The target was a LysM peptidoglycan-binding domain-containing protein from an Anaerolineae bacterium, possibly just one domain of it: MQAKAEAAAQARDALGRGSQPVGTRGVLGGSERTHVVVAGDSLYKIAAHFYGNGNRWPEIFEANKDIIKNPRIIRPGQKLRIP

The starting binder was an antibody Fv: VH: QVQLVESGGGLVQPGGSLRLSCAASGLTVSDYIMNWVRQAPGKGLEWVSVIFVSGRTRYADSVKGRFTISRHNSKNTLYLEMNSLRPEDTAVYYCARMVYGPDESSAVWGQGTTVTVSS VL: DIQLTQSPSSLSASVGDRVTITCQASQDIDDFLNWYQQKPGKAPKLLIYDASKLQTGVPSRFSASGSGTDFTFTISSLQPEDIATYYCQHYDFSTDTPSTFGGGTKVEIK

Predicted structure:
Amino acid sequence: MQAKAEAAAQARDALGRGSQPVGTRGVLGGSERTHVVVAGDSLYKIAAHFYGNGNRWPEIFEANKDIIKNPRIIRPGQKLRIP
Amino acid sequence: QVQLVESGGGLVQPGGSLRLSCAASGLTVSDYIMNWVRQAPGKGLEWVSVIFVSGRTRYADSVKGRFTISRHNSKNTLYLEMNSLRPEDTAVYYCARMVYGPDESSAVWGQGTTVTVSS
Amino acid sequence: DIQLTQSPSSLSASVGDRVTITCQASQDIDDFLNWYQQKPGKAPKLLIYDASKLQTGVPSRFSASGSGTDFTFTISSLQPEDIATYYCQHYDFSTDTPSTFGGGTKVEIK
């Protein structure tokens, strides 16, 4: 939760609430969404999908340190928190 | 063409302050993990600070509490505010986009700006 | 924190010689190690990333290998334009020190 809270707090001003779909505007306390890893995924690609910027992959890594020990190694079936 | 250009270096007395700037063109500073790295005369490279896309920052122990990395997104500029300067802070200061993980773009470095801390 | 020890600190070799530089990490860093070239008066240039992967546009005479604690950088046939100082660099976002550099190896032509 610490990494999710920090990422959400840091991202709020940089992302602007207007860049998100209207349906998600009222989400409180940051993101609680998750992603189940499939073959061919990387943290960079997942970040590109969810944030529009693959360079945000460290935020996903920090939120999932209990699961991911090496940020280059994620395995199909892992359920990752997307902050 | 991607380019980083540092400025703001100069001669300052111990205990003084300077703010370095890094103007970017061909890349958007707020989309990348951006760094300051320094090199003392005749010495090797030393990492100084990083700002992540999220805005979170980290600092080398030698500068923690004295230096602040920041960026101004509309100016597309990275900054390093340096306070309580010491003679050992004398160096060429580079701003850089470095490779830090899978699928990242190639590294981009500026040509550096010189800071001299001397009486 | 991670310390990187490069060897040798300097070397002198002839054009066409095979040049080998080593970098030893104080603890296991997997393959999170890059190699840079810095020519006099210039900014560093990335040559090798993630222990062994050649950056686009870098000549094939440059190569590198290793994982864990022991890393090797090789110039298969030294050229005059390879006069430079070479640095290994480790990165790790799991700590407060996400990047560290080795002490450098100065390469000269005899």

Numbering runs sequentially along each chain. Antibody residues are marked heavy or light, and unmarked residues belong to the target. All structures were computer models, and every effect on binding was predicted from them rather than measured.

The site spanned helices and loops. At the start, CDR-H1 and CDR-H2 met N53, N55, R56, P58, E59 and E62, while CDR-H3 reached S42, Y44 and W57. The light chain faced the loop from N70 to R72, and light F93 lay against W57 and P58. Each variant was made from the best design so far, called the parent.

The first variant combined heavy S54A with light S94T, and computed binding went down. Heavy S54 had rested against E59, whereas alanine only grazed R56 and E59. The light-chain threonine made closer contact with F61 than serine had. The antibody also shifted, and neither substitution could be blamed alone.

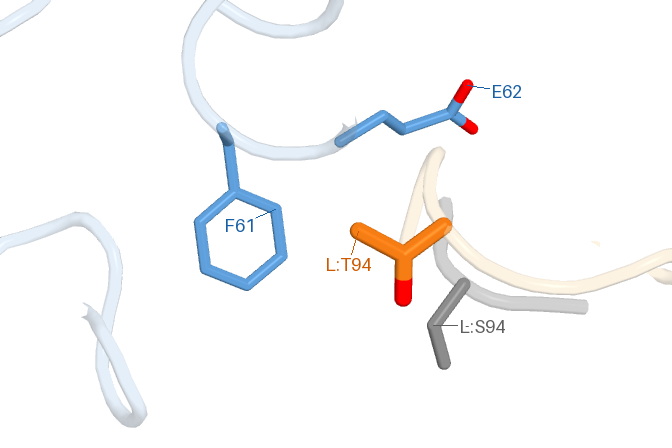
Light S94T is shown near F61 and E62, with the old side chain gray, the new one orange and target residues blue. These views use one predicted model apiece and draw its polar contacts as dashes; some don't hold up in repeat predictions, and the text doesn't count them.

Heavy I33V made the modelled interaction weaker. Isoleucine in CDR-H1 had leaned on P58, but valine, one carbon smaller, kept no steady contact. Losing that nonpolar fit probably cost more than was gained when light S94 settled against K65.

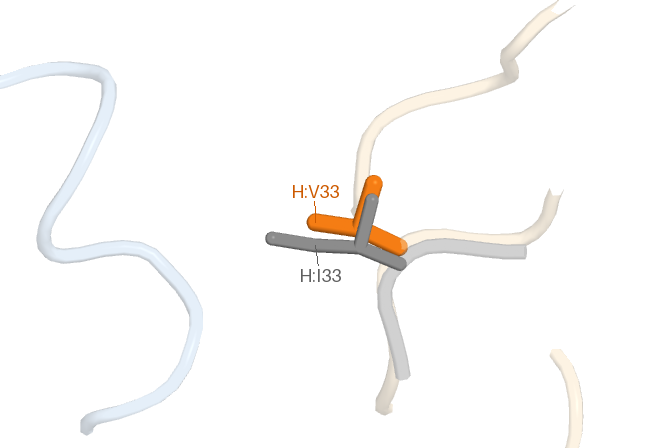
Heavy I33V is shown, with no target residue near enough to draw.

With heavy S106P, computed binding went up, and this variant became the parent. Neither residue made lasting contact with the target, so the contacts did not explain the gain. Proline restricts the backbone and may have steadied CDR-H3.

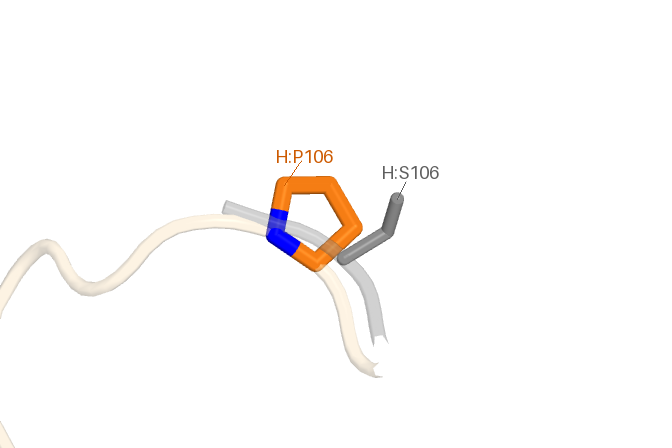
Heavy S106P is shown without any target residue in drawing range.

Pairing heavy T28I with heavy D103Y weakened the modelled interaction. Heavy position 28 had no stable contact in either form. Heavy D103 had hydrogen-bonded to S42 and lain against Y44, and tyrosine kept only the Y44 contact. The lost bond was a plausible cause, although light Y91 gained one to R72 and the substitutions were not tested separately.

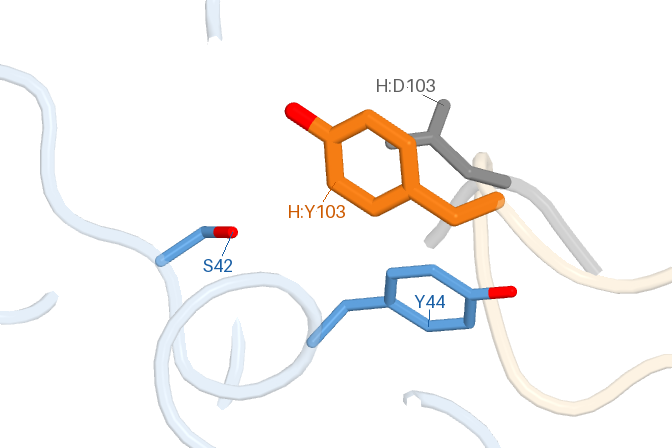
Heavy D103Y is shown beside S42 and Y44.

Heavy M98D together with heavy S105I sent computed binding sharply down. Neither original residue had steadily touched the target, and the variant could not be placed with confidence, leaving its contacts unknown. One or both changes may have disturbed the shape of CDR-H3.

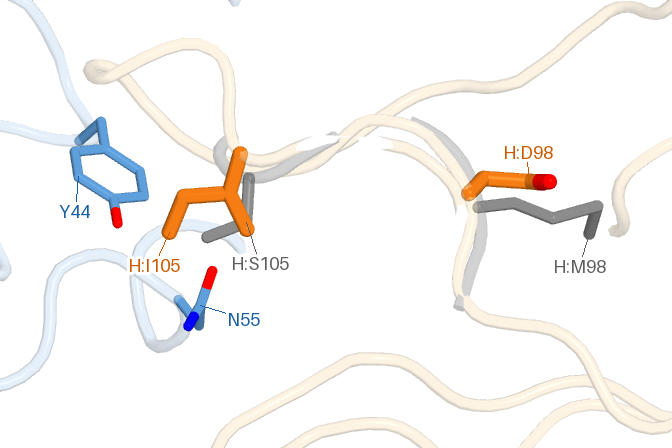
Heavy S105I and heavy M98D are laid onto the parent's pose, with Y44 and N55 drawn.

The modelled interaction got stronger with light F32D. Phenylalanine had lain across N70, P71 and R72, while aspartate formed a hydrogen bond to N70 and a salt bridge to R72. A carboxylate can pair with both an amide and a guanidinium group, which probably suited this polar loop better than a ring did. As the antibody shifted, heavy P102 reached P71, heavy D103 left S42 and Y44, and heavy E104 lost a hydrogen bond to W57. The parent now carried heavy S106P and light F32D.

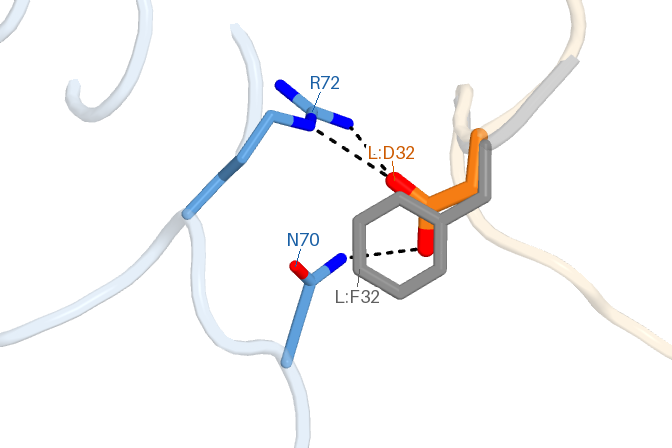
Light F32D is shown with N70 and R72.

Heavy Y100R made the modelled interaction much weaker. Tyrosine had only brushed W57, and arginine found no steady partner. The effects spread, however: heavy Y32 came away from N55, and heavy P102 from W57 and P71. The tyrosine may therefore have helped position its neighbours.

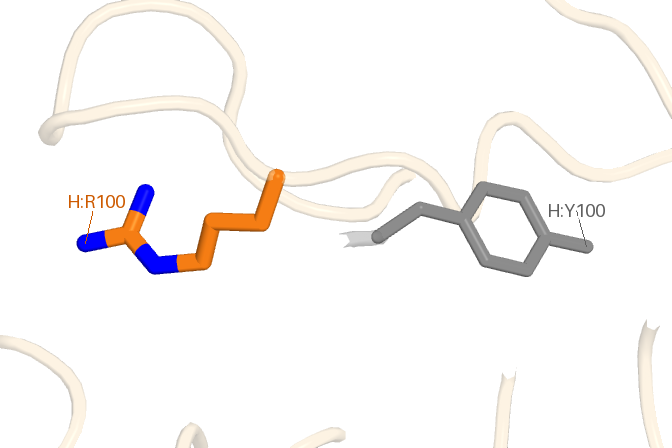
Heavy Y100R is shown, with no target residue close enough to include.

Light A51Q left computed binding about level, so the parent was kept. Neither side chain engaged the target consistently. Light D31 lost its salt bridge to R72 in this model, with no evident net cost.

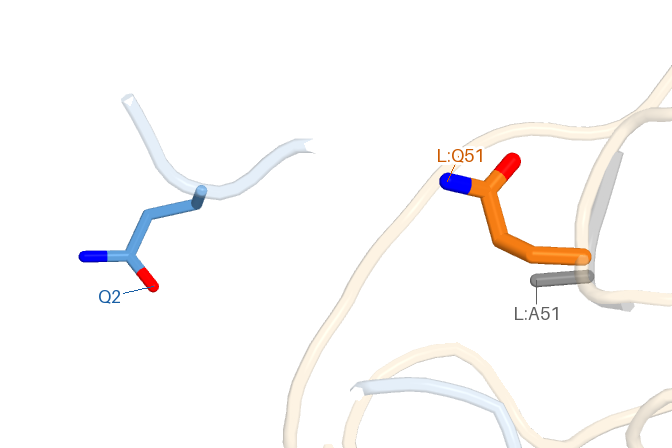
Light A51Q is shown with the target's Q2.

When heavy S54R was combined with heavy Y100W, computed binding fell steeply. The arginine kept serine's contact with E59 but also pressed against R56, bringing like charges together. Tryptophan, like tyrosine, only skimmed W57, and light D32 lost its hydrogen bond to N70. Repulsion may have contributed, as may the bulkier ring in CDR-H3.

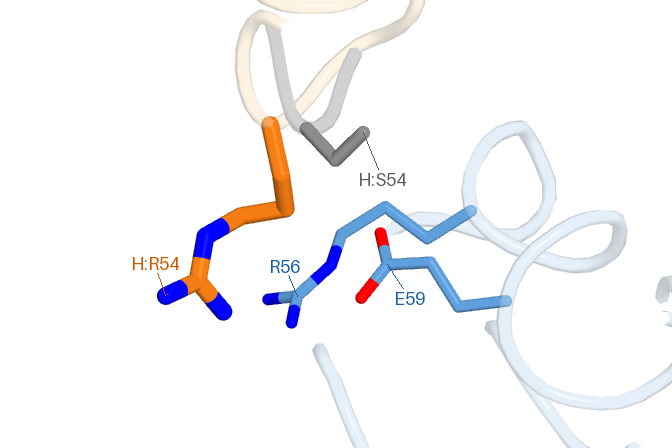
Heavy S54R is shown next to the target's R56 and E59.

Light D30S gave a weaker modelled interaction. Aspartate had hydrogen-bonded to N70, which the shorter serine hardly reached. In the shifted complex, light D32 also lost its bond to N70 and heavy P102 left W57 and P71, although heavy D103 returned to Y44. Light D30 seemed to help hold CDR-L1 in register.

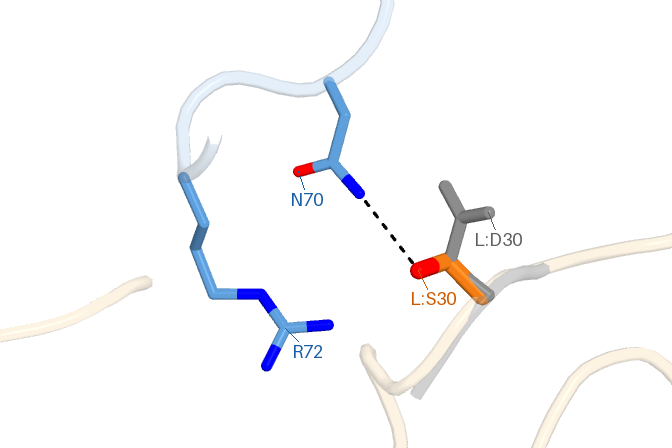
Light D30S is shown near N70 and R72.

Computed binding hardly moved with light S94R, which was not carried forward. Both residues lay against F61, but a backbone hydrogen bond to K65 disappeared. Heavy P102 lost its contacts with W57 and P71, while heavy D103 met Y44 and heavy E104 bonded to W57. These gains and losses may have cancelled.

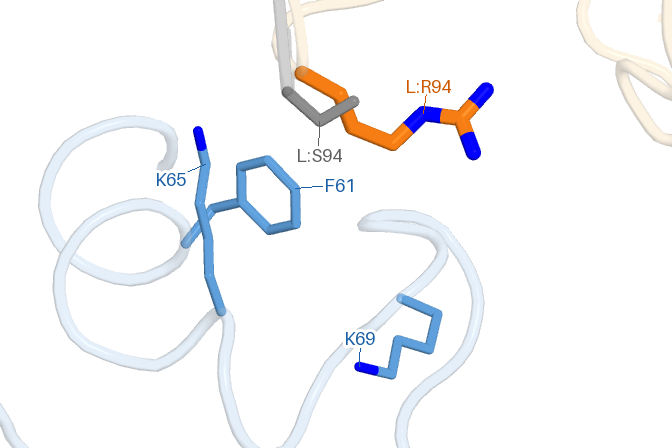
Light S94R is shown with F61, K65 and K69.

Light F93N weakened the modelled interaction greatly. Phenylalanine had covered W57, P58 and F61, whereas asparagine made only glancing contact with W57 and E62. The antibody moved, rearranging CDR-H3 contacts and breaking the bond between light D32 and N70. A small polar amide was probably a poor substitute for a ring on this hydrophobic patch.

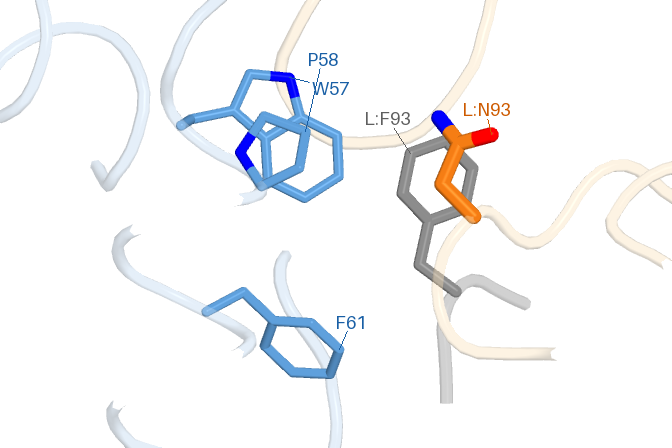
Light F93N is shown with W57, P58 and F61.

After light D50S, computed binding went down. Aspartate had rested against R72 and formed a salt bridge with it, while serine offered a hydrogen bond. Heavy P102 also slipped off P71. A neutral hydroxyl apparently could not replace the charge here.

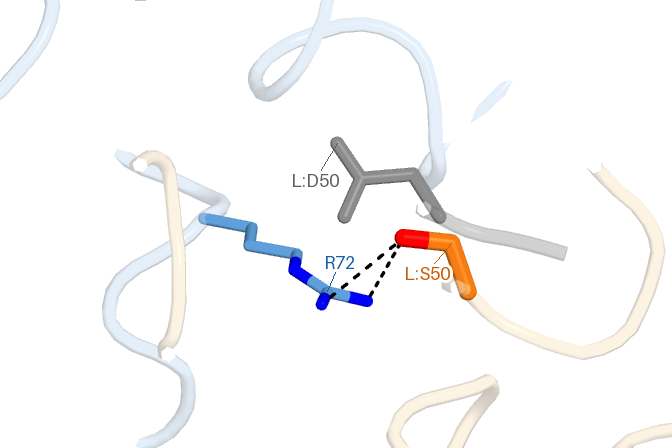
Light D50S is shown beside R72.

The modelled interaction became far weaker with light D31N. The salt bridge to R72 gave way to a faint contact, the antibody shifted, and light F93 lost touch with P58. Since the same bridge had vanished without evident cost in the light A51Q variant, its loss alone was an unlikely explanation. The asparagine itself, or the accompanying movement, may have mattered more.

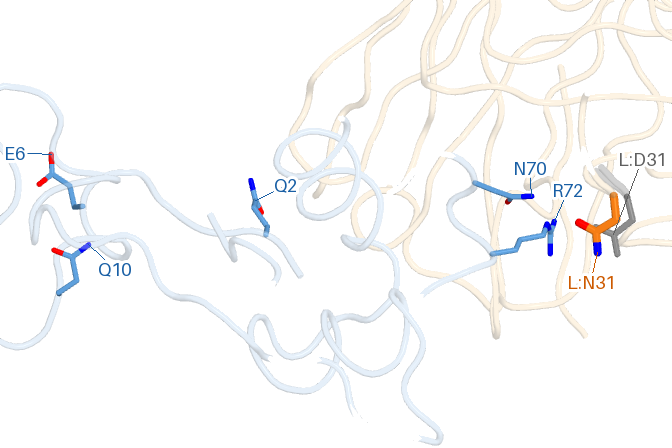
Light D31N is shown with Q2, E6, Q10, N70 and R72.

Heavy S54V with heavy G101S raised computed binding, and both substitutions passed into the parent. Valine kept serine's contact with E59 and added R56, plausibly fitting against their aliphatic portions with more bulk than alanine and without arginine's charge. Heavy G101 had grazed R72, and its replacement had no steady contact. Heavy R56 switched its salt bridge from E62 to E59, heavy D103 regained S42 and Y44, and heavy P102 left W57 and P71. The gain could not be assigned to either substitution alone.

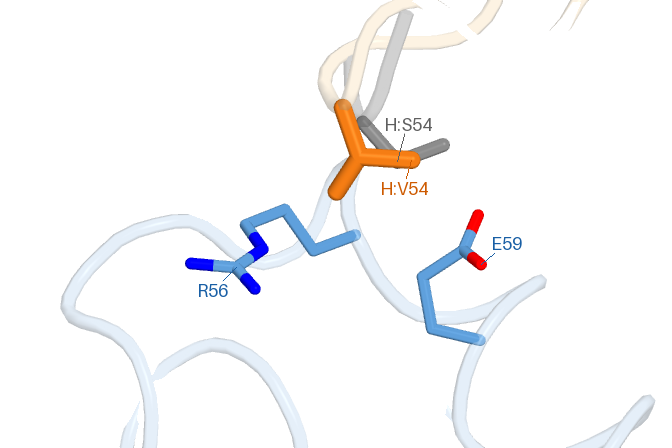
Heavy S54V is shown with the target's R56 and E59.

Light D31S plus light T95S left the modelled interaction essentially unchanged, and the parent stayed. Light position 95 had no lasting contact before or after, while light S31 gave up the salt bridge to R72. This again suggested that the bridge was dispensable, though the parent differed from that of light D31N and a second substitution was present.

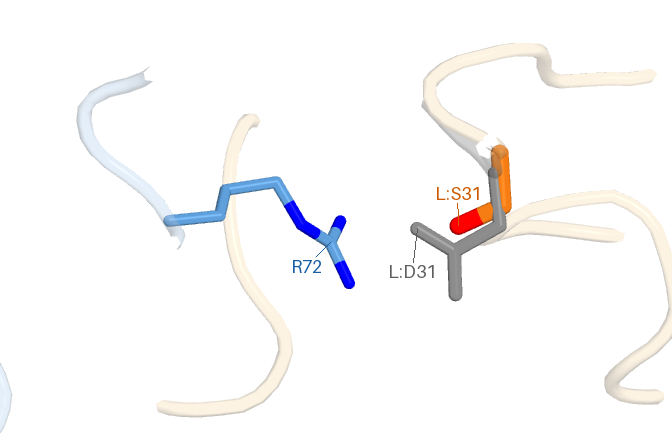
Light D31S is shown near R72.

The best design overall carried heavy S54V, heavy G101S, heavy S106P and light F32D, and its computed binding was far above that of the start: VH: QVQLVESGGGLVQPGGSLRLSCAASGLTVSDYIMNWVRQAPGKGLEWVSVIFVVGRTRYADSVKGRFTISRHNSKNTLYLEMNSLRPEDTAVYYCARMVYSPDESPAVWGQGTTVTVSS VL: DIQLTQSPSSLSASVGDRVTITCQASQDIDDDLNWYQQKPGKAPKLLIYDASKLQTGVPSRFSASGSGTDFTFTISSLQPEDIATYYCQHYDFSTDTPSTFGGGTKVEIK

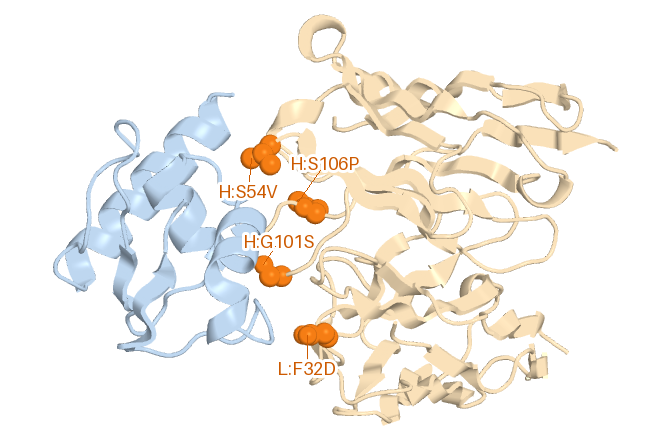
The whole final complex is shown with the target pale blue, the binder pale orange and the side chains that differ from the start as orange spheres.

Taken together, the predictions favored acidic side chains facing N70 and R72, particularly aspartates at light positions 30, 32 and 50. Light position 31 was less clear, tolerating serine in a paired change but faring badly with asparagine. The hydrophobic patch of W57, P58 and F61 favored an aromatic ring at light 93 and the full reach of isoleucine at heavy 33.

Paired changes pointed more tentatively to a modest nonpolar residue at heavy 54, against R56 and E59, and to aspartate at heavy 103, beside S42 and Y44. Within CDR-H3, the models also preferred tyrosine at heavy 100 and proline at heavy 106, perhaps for loop shape. They argued against trimming the hydrophobic contacts, replacing the acids at light 30 or 50 with serine, and placing arginine at heavy 100 or, less certainly, heavy 54. They also disfavored combining heavy M98D with heavy S105I, even though neither original residue had steadily touched the target.